# Substitutions in an antibody Fv against a bacterial isomerase

The target is a putative phosphoribosylformimino-5-aminoimidazole carboxamide ribotide isomerase from Pseudomonadota.

Target sequence: MPIPSAIKLHKASKTLELRYGEQSYQLSAEFLRVHSPSAEVQGHGKPILQTGKLNVGLERIEPAGNYALKLCFDDGHDSGLYTWEYLYELATRQDQLWAEYLTQLSAAGQSRDPNESVVRLIL

Starting Fv, numbered sequentially along each chain: VH: EVQLVESGAEVKKPGSSVKVSCKASGYIFPLNSYHWVRQAPGQGLEWMGGIEPLIDQTYYAQKFQGRVTITADESTSTAYMELSSLRSEDTAVYYCARSDGNKPDVLDVWGQGTTVTVSS VL: QSALTQPASVSGSLGQSVTISCTGTSSDIIGKNPVSWYQQHPGKAPNLMIYESNRASGVSNRFSGSKSGNTASLTISGLQAEDEADYYCSSVARRNVFVFGGGTKLTVL

A model of the two together, with the target as the first chain:
């Protein structure tokens, strides 16, 4: 599977840059945060919609074994291990996945903005 | 298999700098971390610093902060250590060593060592 | 000097067992992080022998490692002449920040 040749953390812009040879992808910290592969987000097969993450940034990145990257977010979330395959999927499908996320937020009456009052739906 | 081959021995004058190379044979160079450990004559092992090339993250022992610079070149699979403002106490064998994700925080492959002699 | 303390030397007779200790000067190093052991023969690079309780590839089952509290131990059974070397323990203060013990010279009598 594709493995990045270089990874750059851009703290000021809150983005992760993934390079695959000459090809480069930039993923926002919010996008990565709401698609975290952690059990907290994936809900043991029933994904939990992540809301209010507009201002989340990346604090630190660490390789995990030879197979994944651990992302440590500035909201304290650090339990997700992003495999090289999953990172490539996120990078190449980010427009689609982002559109799906925004649709889910709208359908749930939820917001990216942590400071907005929202009504939570019972699922 | 990963092998680490270091550059040749060097004789340096006090106040100058030395740059030691460590070439890794292997196609997963950026996934490893590479570290420099020195050993003065008759002395023990002393960790100086390291680098994770994939994320361009460096680590330095406080003793060497400001004098040591560690870099990596992915295109040649080579890590470098540069030590500046050399003194006679810097006479040592300089080893490169690597860690990978299967044995995190363990140095499982070592180079042959580079002897650096600092004398006037 | 080092955050990890080892005896300067140990000795044992052929066929006997010897244990080399490694004690952290801070309770946060050995108790929280993996410990590894390296063998170094004169004029040669160090060689990984043990990481935690696992032997590195090709290392004899005469070598074993253990850890209790803030002390790690390397035990070498059935001592052979080739075991005469310097032995270093190592751990980390944090990810990728290494610490070495001062080393132990093993003499085989």

Nothing here has been measured in a lab: all structures and effects on binding are a model's predictions.

Trial 1 is heavy-chain I55F, in CDR-H2, and predicted binding is weaker. The isoleucine rests against target I61, whereas with phenylalanine the model cannot place the antibody reliably. Both are hydrophobic, so the ring's size or shape may be the problem.

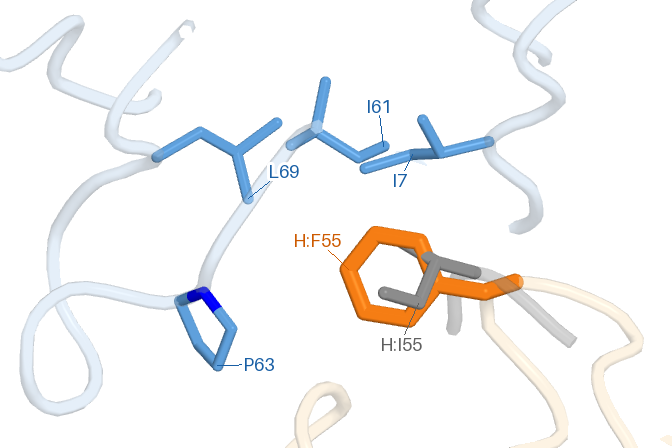
Heavy-chain I55F with target I7, I61, P63 and L69, showing the old side chain in gray, the new one in orange and target residues in blue. Only one of the repeated predictions is pictured each time, with dashes for its possible hydrogen bonds; the discussion ignores those that don't recur across predictions.

Trial 2, light-chain R95Y in CDR-L3, ranks lower than the starting design. Arginine lies against target E62 and hydrogen-bonds to the backbone of target P63. The tyrosine variant has no dependable pose, but a long, positive side chain plausibly suits this acidic neighbor better than a neutral ring does.

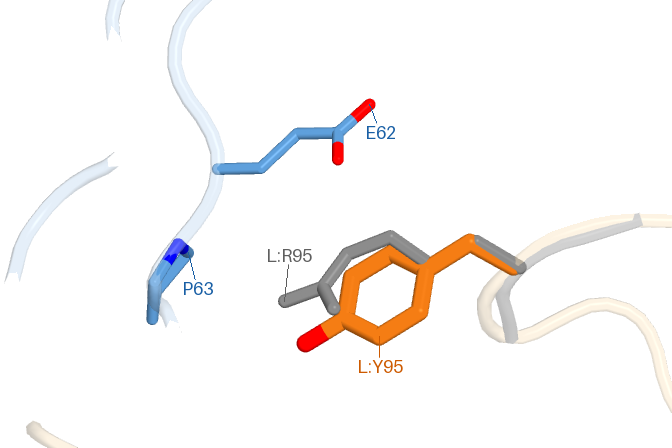
Light-chain R95Y laid onto the earlier design's pose, with target E62 and P63.

In trial 3, heavy-chain D100L in CDR-H3 makes a much poorer predicted binder. The aspartate only grazes target N66, and with leucine the docking becomes uncertain. So slight a contact does not explain so large a loss.

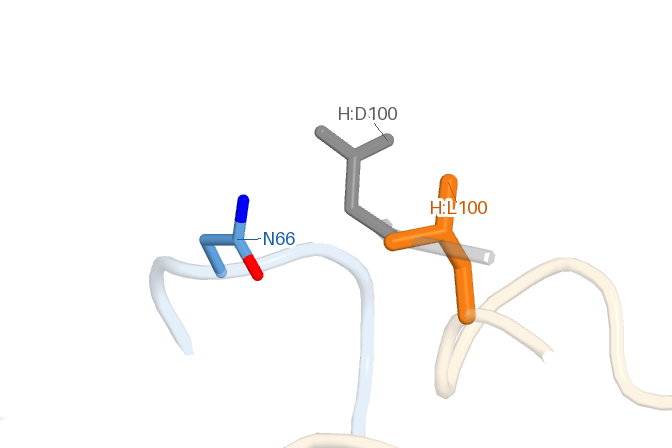
Heavy-chain D100L with target N66.

Trial 4 puts heavy-chain N102Y in the same loop, and the design is far less likely to bind, by the model. This asparagine also just brushes target N66. A bulky ring may not fit here, though there is no trustworthy pose to confirm that.

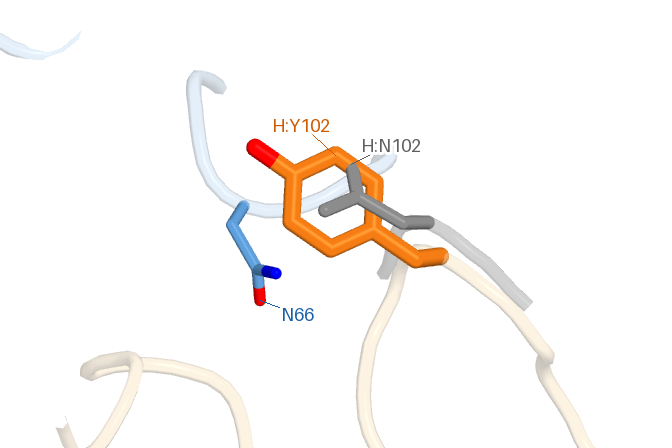
Heavy-chain N102Y with target N66.

With heavy-chain D100G, trial 5, predicted binding is much weaker. The aspartate's faint contact with target N66 gives way to an unsettled complex. Since both leucine and glycine do badly, bulk alone is an unlikely cause; a polar side chain here may help shape the loop.

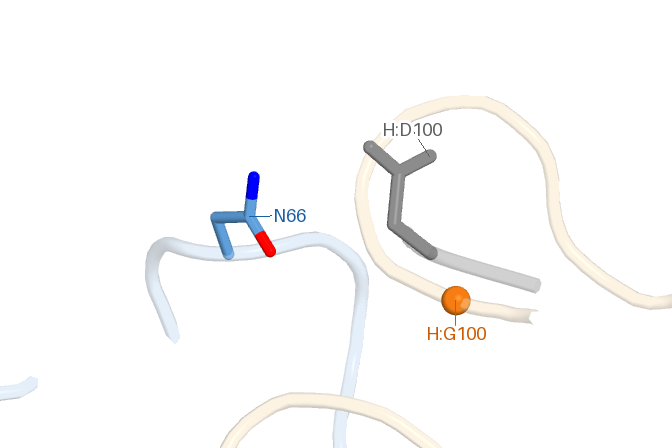
Heavy-chain D100G with target N66.

Trial 6, heavy-chain N102D, ranks higher than the starting design. Aspartate keeps asparagine's size, adds a negative charge and still only skims target N66. Elsewhere, heavy-chain E74 comes to rest against target S5. The local contacts leave the gain unexplained, although the contrast with tyrosine suggests that a compact side chain fits. N102D is carried forward in the current lead.

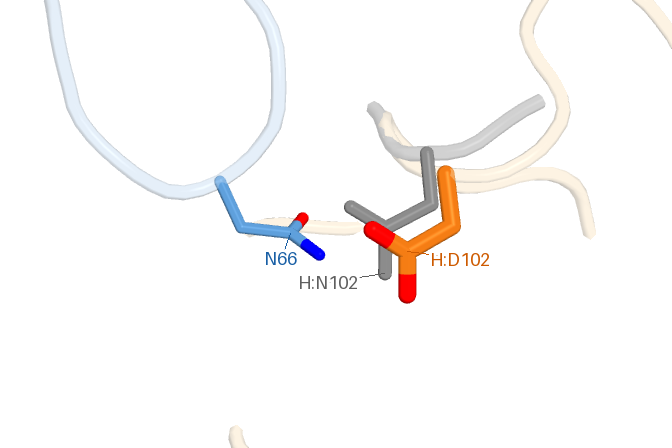
Heavy-chain N102D with target N66.

Trial 7 adds heavy-chain G101T, in CDR-H3, and predicted binding is far weaker than for the current lead. The glycine hydrogen-bonds to target N66 through its backbone, while the threonine variant finds no convincing pose. Glycine can adopt backbone angles that a branched residue resists, and this bond may depend on them.

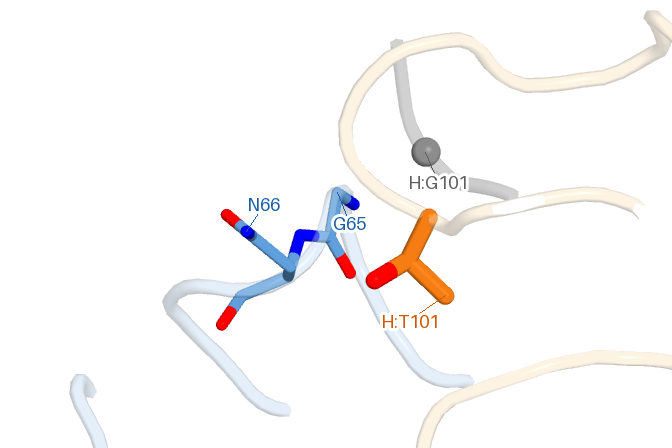
Heavy-chain G101T with target G65 and N66.

Heavy-chain I55K, trial 8, gives a much poorer predicted binder. In the current lead, the isoleucine sits against target I61 and P63; with lysine, the antibody's placement is unclear. A charge is probably costly on this nonpolar patch. Together with the phenylalanine result, this points to a need for a medium-sized aliphatic side chain.

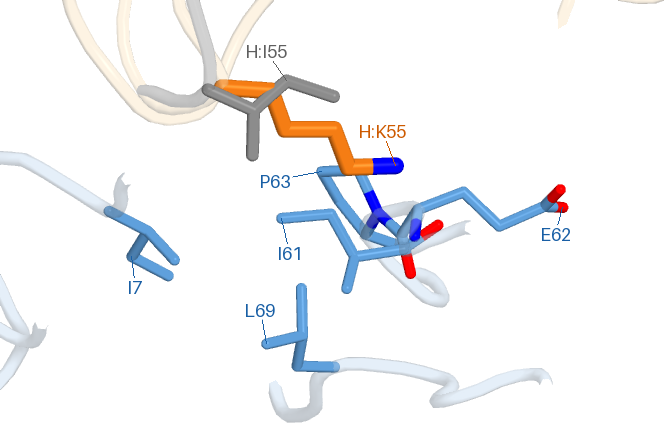
Heavy-chain I55K laid onto the earlier design's pose, with target I7, I61, E62, P63 and L69.

Trial 9 is heavy-chain L54I, in CDR-H2, and it ranks far lower. Leucine nestles among target P4, A6, I7 and W84, and its backbone hydrogen-bonds to that of I7. The isoleucine variant cannot be placed with confidence. These side chains are isomers, but isoleucine branches closer to the backbone, which may spoil a close fit.

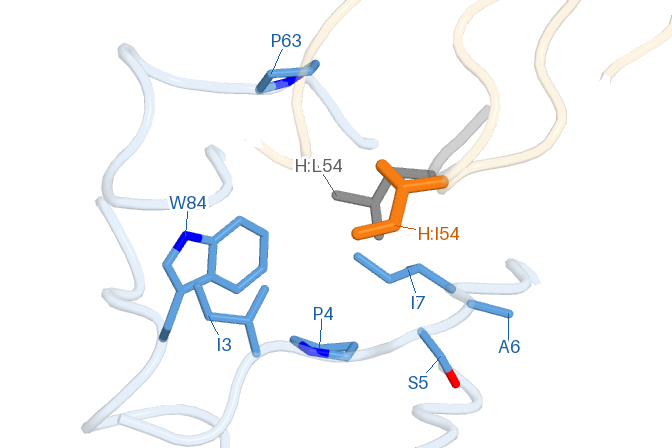
Heavy-chain L54I with target I3 through I7, P63 and W84.

In trial 10, heavy-chain P30R in CDR-H1 makes predicted binding much stronger. Proline hardly reaches target S5, whereas arginine lies against it and hydrogen-bonds to the backbone of target I3 and P4. Proline has no hydrogen-bond donor and arginine is rich in them, which likely suits the backbone carbonyls of this N-terminal stretch.

Other contacts shift too. Heavy-chain Y27 gains a hydrogen bond to target N66, heavy-chain L54 loses its packing with target P4 and A6, and heavy-chain E74 leaves target S5. The new bonds appear to outweigh those losses, and P30R joins N102D in the current lead.

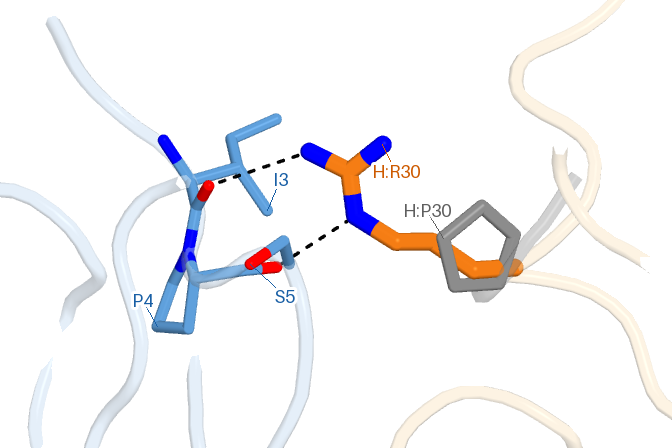
Heavy-chain P30R with target I3, P4 and S5.

Trial 11, heavy-chain G101S, is less likely to bind than the current lead, by the model. Glycine's backbone bond to target N66 is replaced by packing against target A64 and G65 and a backbone-to-backbone hydrogen bond with G65. New contacts need not be better ones: as with threonine, a side chain here may pull the loop from its preferred shape.

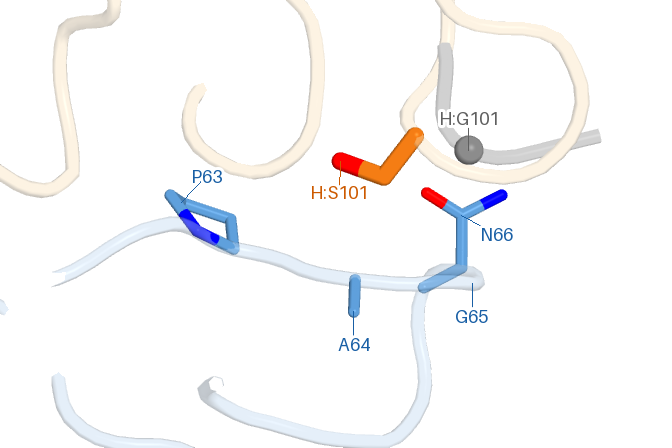
Heavy-chain G101S with target P63, A64, G65 and N66.

Light-chain R95A, in trial 12, ranks far lower. Alanine keeps no lasting contact with the target, giving up both the packing against target E62 and the bond to the backbone of target P63. With tyrosine also a poor replacement, arginine's combination of reach, charge and hydrogen bonding seems to matter.

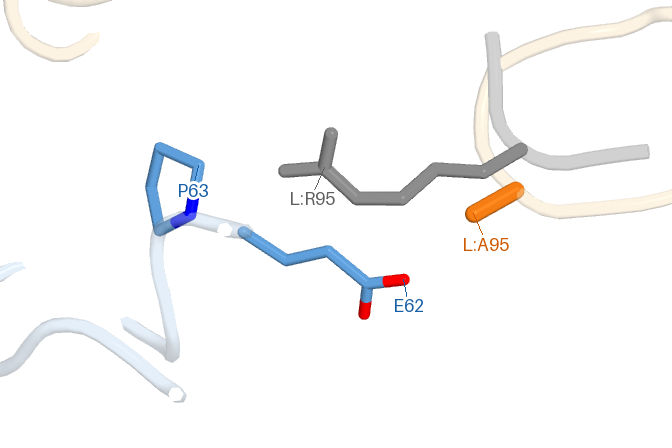
Light-chain R95A with target E62 and P63.

Trial 13 makes the heavy-chain substitution L54W, and predicted binding is much weaker. Leucine in the current lead still touches target I7 and W84 and keeps its backbone bond to I7, but tryptophan yields no reliable pose. Its ring system may be too large. As isoleucine also suggests, being hydrophobic is probably not enough without the matching shape.

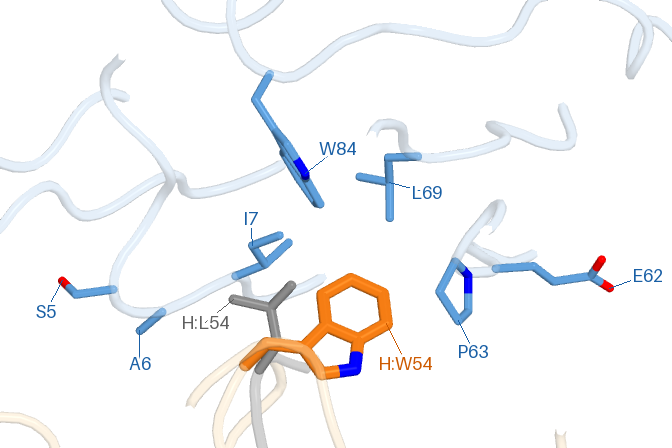
Heavy-chain L54W with target S5, A6, I7, E62, P63, L69 and W84.

Trial 14, heavy-chain D100S, ranks about the same as the current lead and is not kept. Serine, like aspartate, makes only glancing contact with target N66. A small polar side chain may therefore matter more than the charge, though leucine and glycine were tried in the starting design, so the comparison is imperfect.

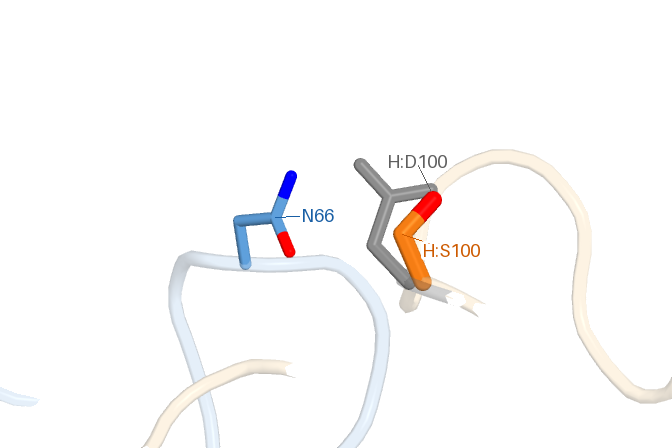
Heavy-chain D100S with target N66.

The best design overall is heavy-chain P30R/N102D. It is a far better predicted binder than the start, and the model is moderately confident in its interface. In this complex, heavy-chain D102 hydrogen-bonds to target N66, which it only skimmed when first introduced.

Final Fv: VH: EVQLVESGAEVKKPGSSVKVSCKASGYIFRLNSYHWVRQAPGQGLEWMGGIEPLIDQTYYAQKFQGRVTITADESTSTAYMELSSLRSEDTAVYYCARSDGDKPDVLDVWGQGTTVTVSS VL: QSALTQPASVSGSLGQSVTISCTGTSSDIIGKNPVSWYQQHPGKAPNLMIYESNRASGVSNRFSGSKSGNTASLTISGLQAEDEADYYCSSVARRNVFVFGGGTKLTVL

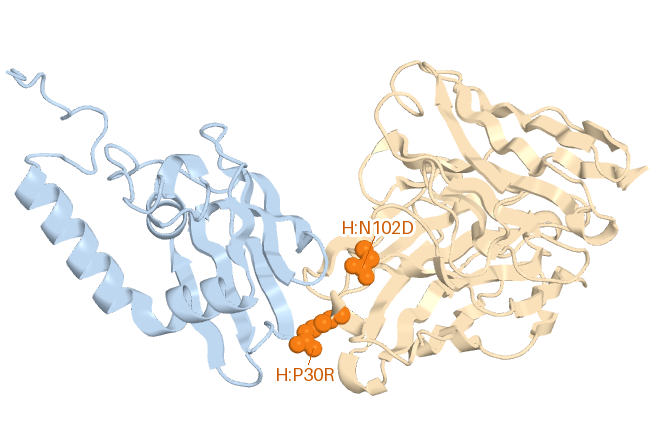
The whole final complex, with the target in pale blue, the binder in pale orange and the side chains of heavy-chain P30R/N102D as orange spheres.

For this target, the predictions favor closely fitted aliphatic side chains on the nonpolar surfaces: heavy-chain L31 against target I3 and W84, heavy-chain L54 against target I7 and W84 with a backbone bond to I7, and heavy-chain I55 against target I61 and P63. They also favor arginines that reach the target's backbone, with heavy-chain R30 bonding to I3 and P4, and light-chain R95 bonding to P63 beside E62.

Around target N66, the favored arrangement is hydrogen bonding from heavy-chain Y27, D102 and the backbone of G101, with a small polar residue at heavy-chain position 100. Heavy-chain Y27 and L31 were never varied, so their roles rest on modelled contacts alone. On the heavy chain, the predictions argue against reshaping L54, putting a ring or a lysine at 55, using leucine or glycine at 100, adding a side chain at 101 or placing a bulky ring at 102. On the light chain, they argue against giving up R95.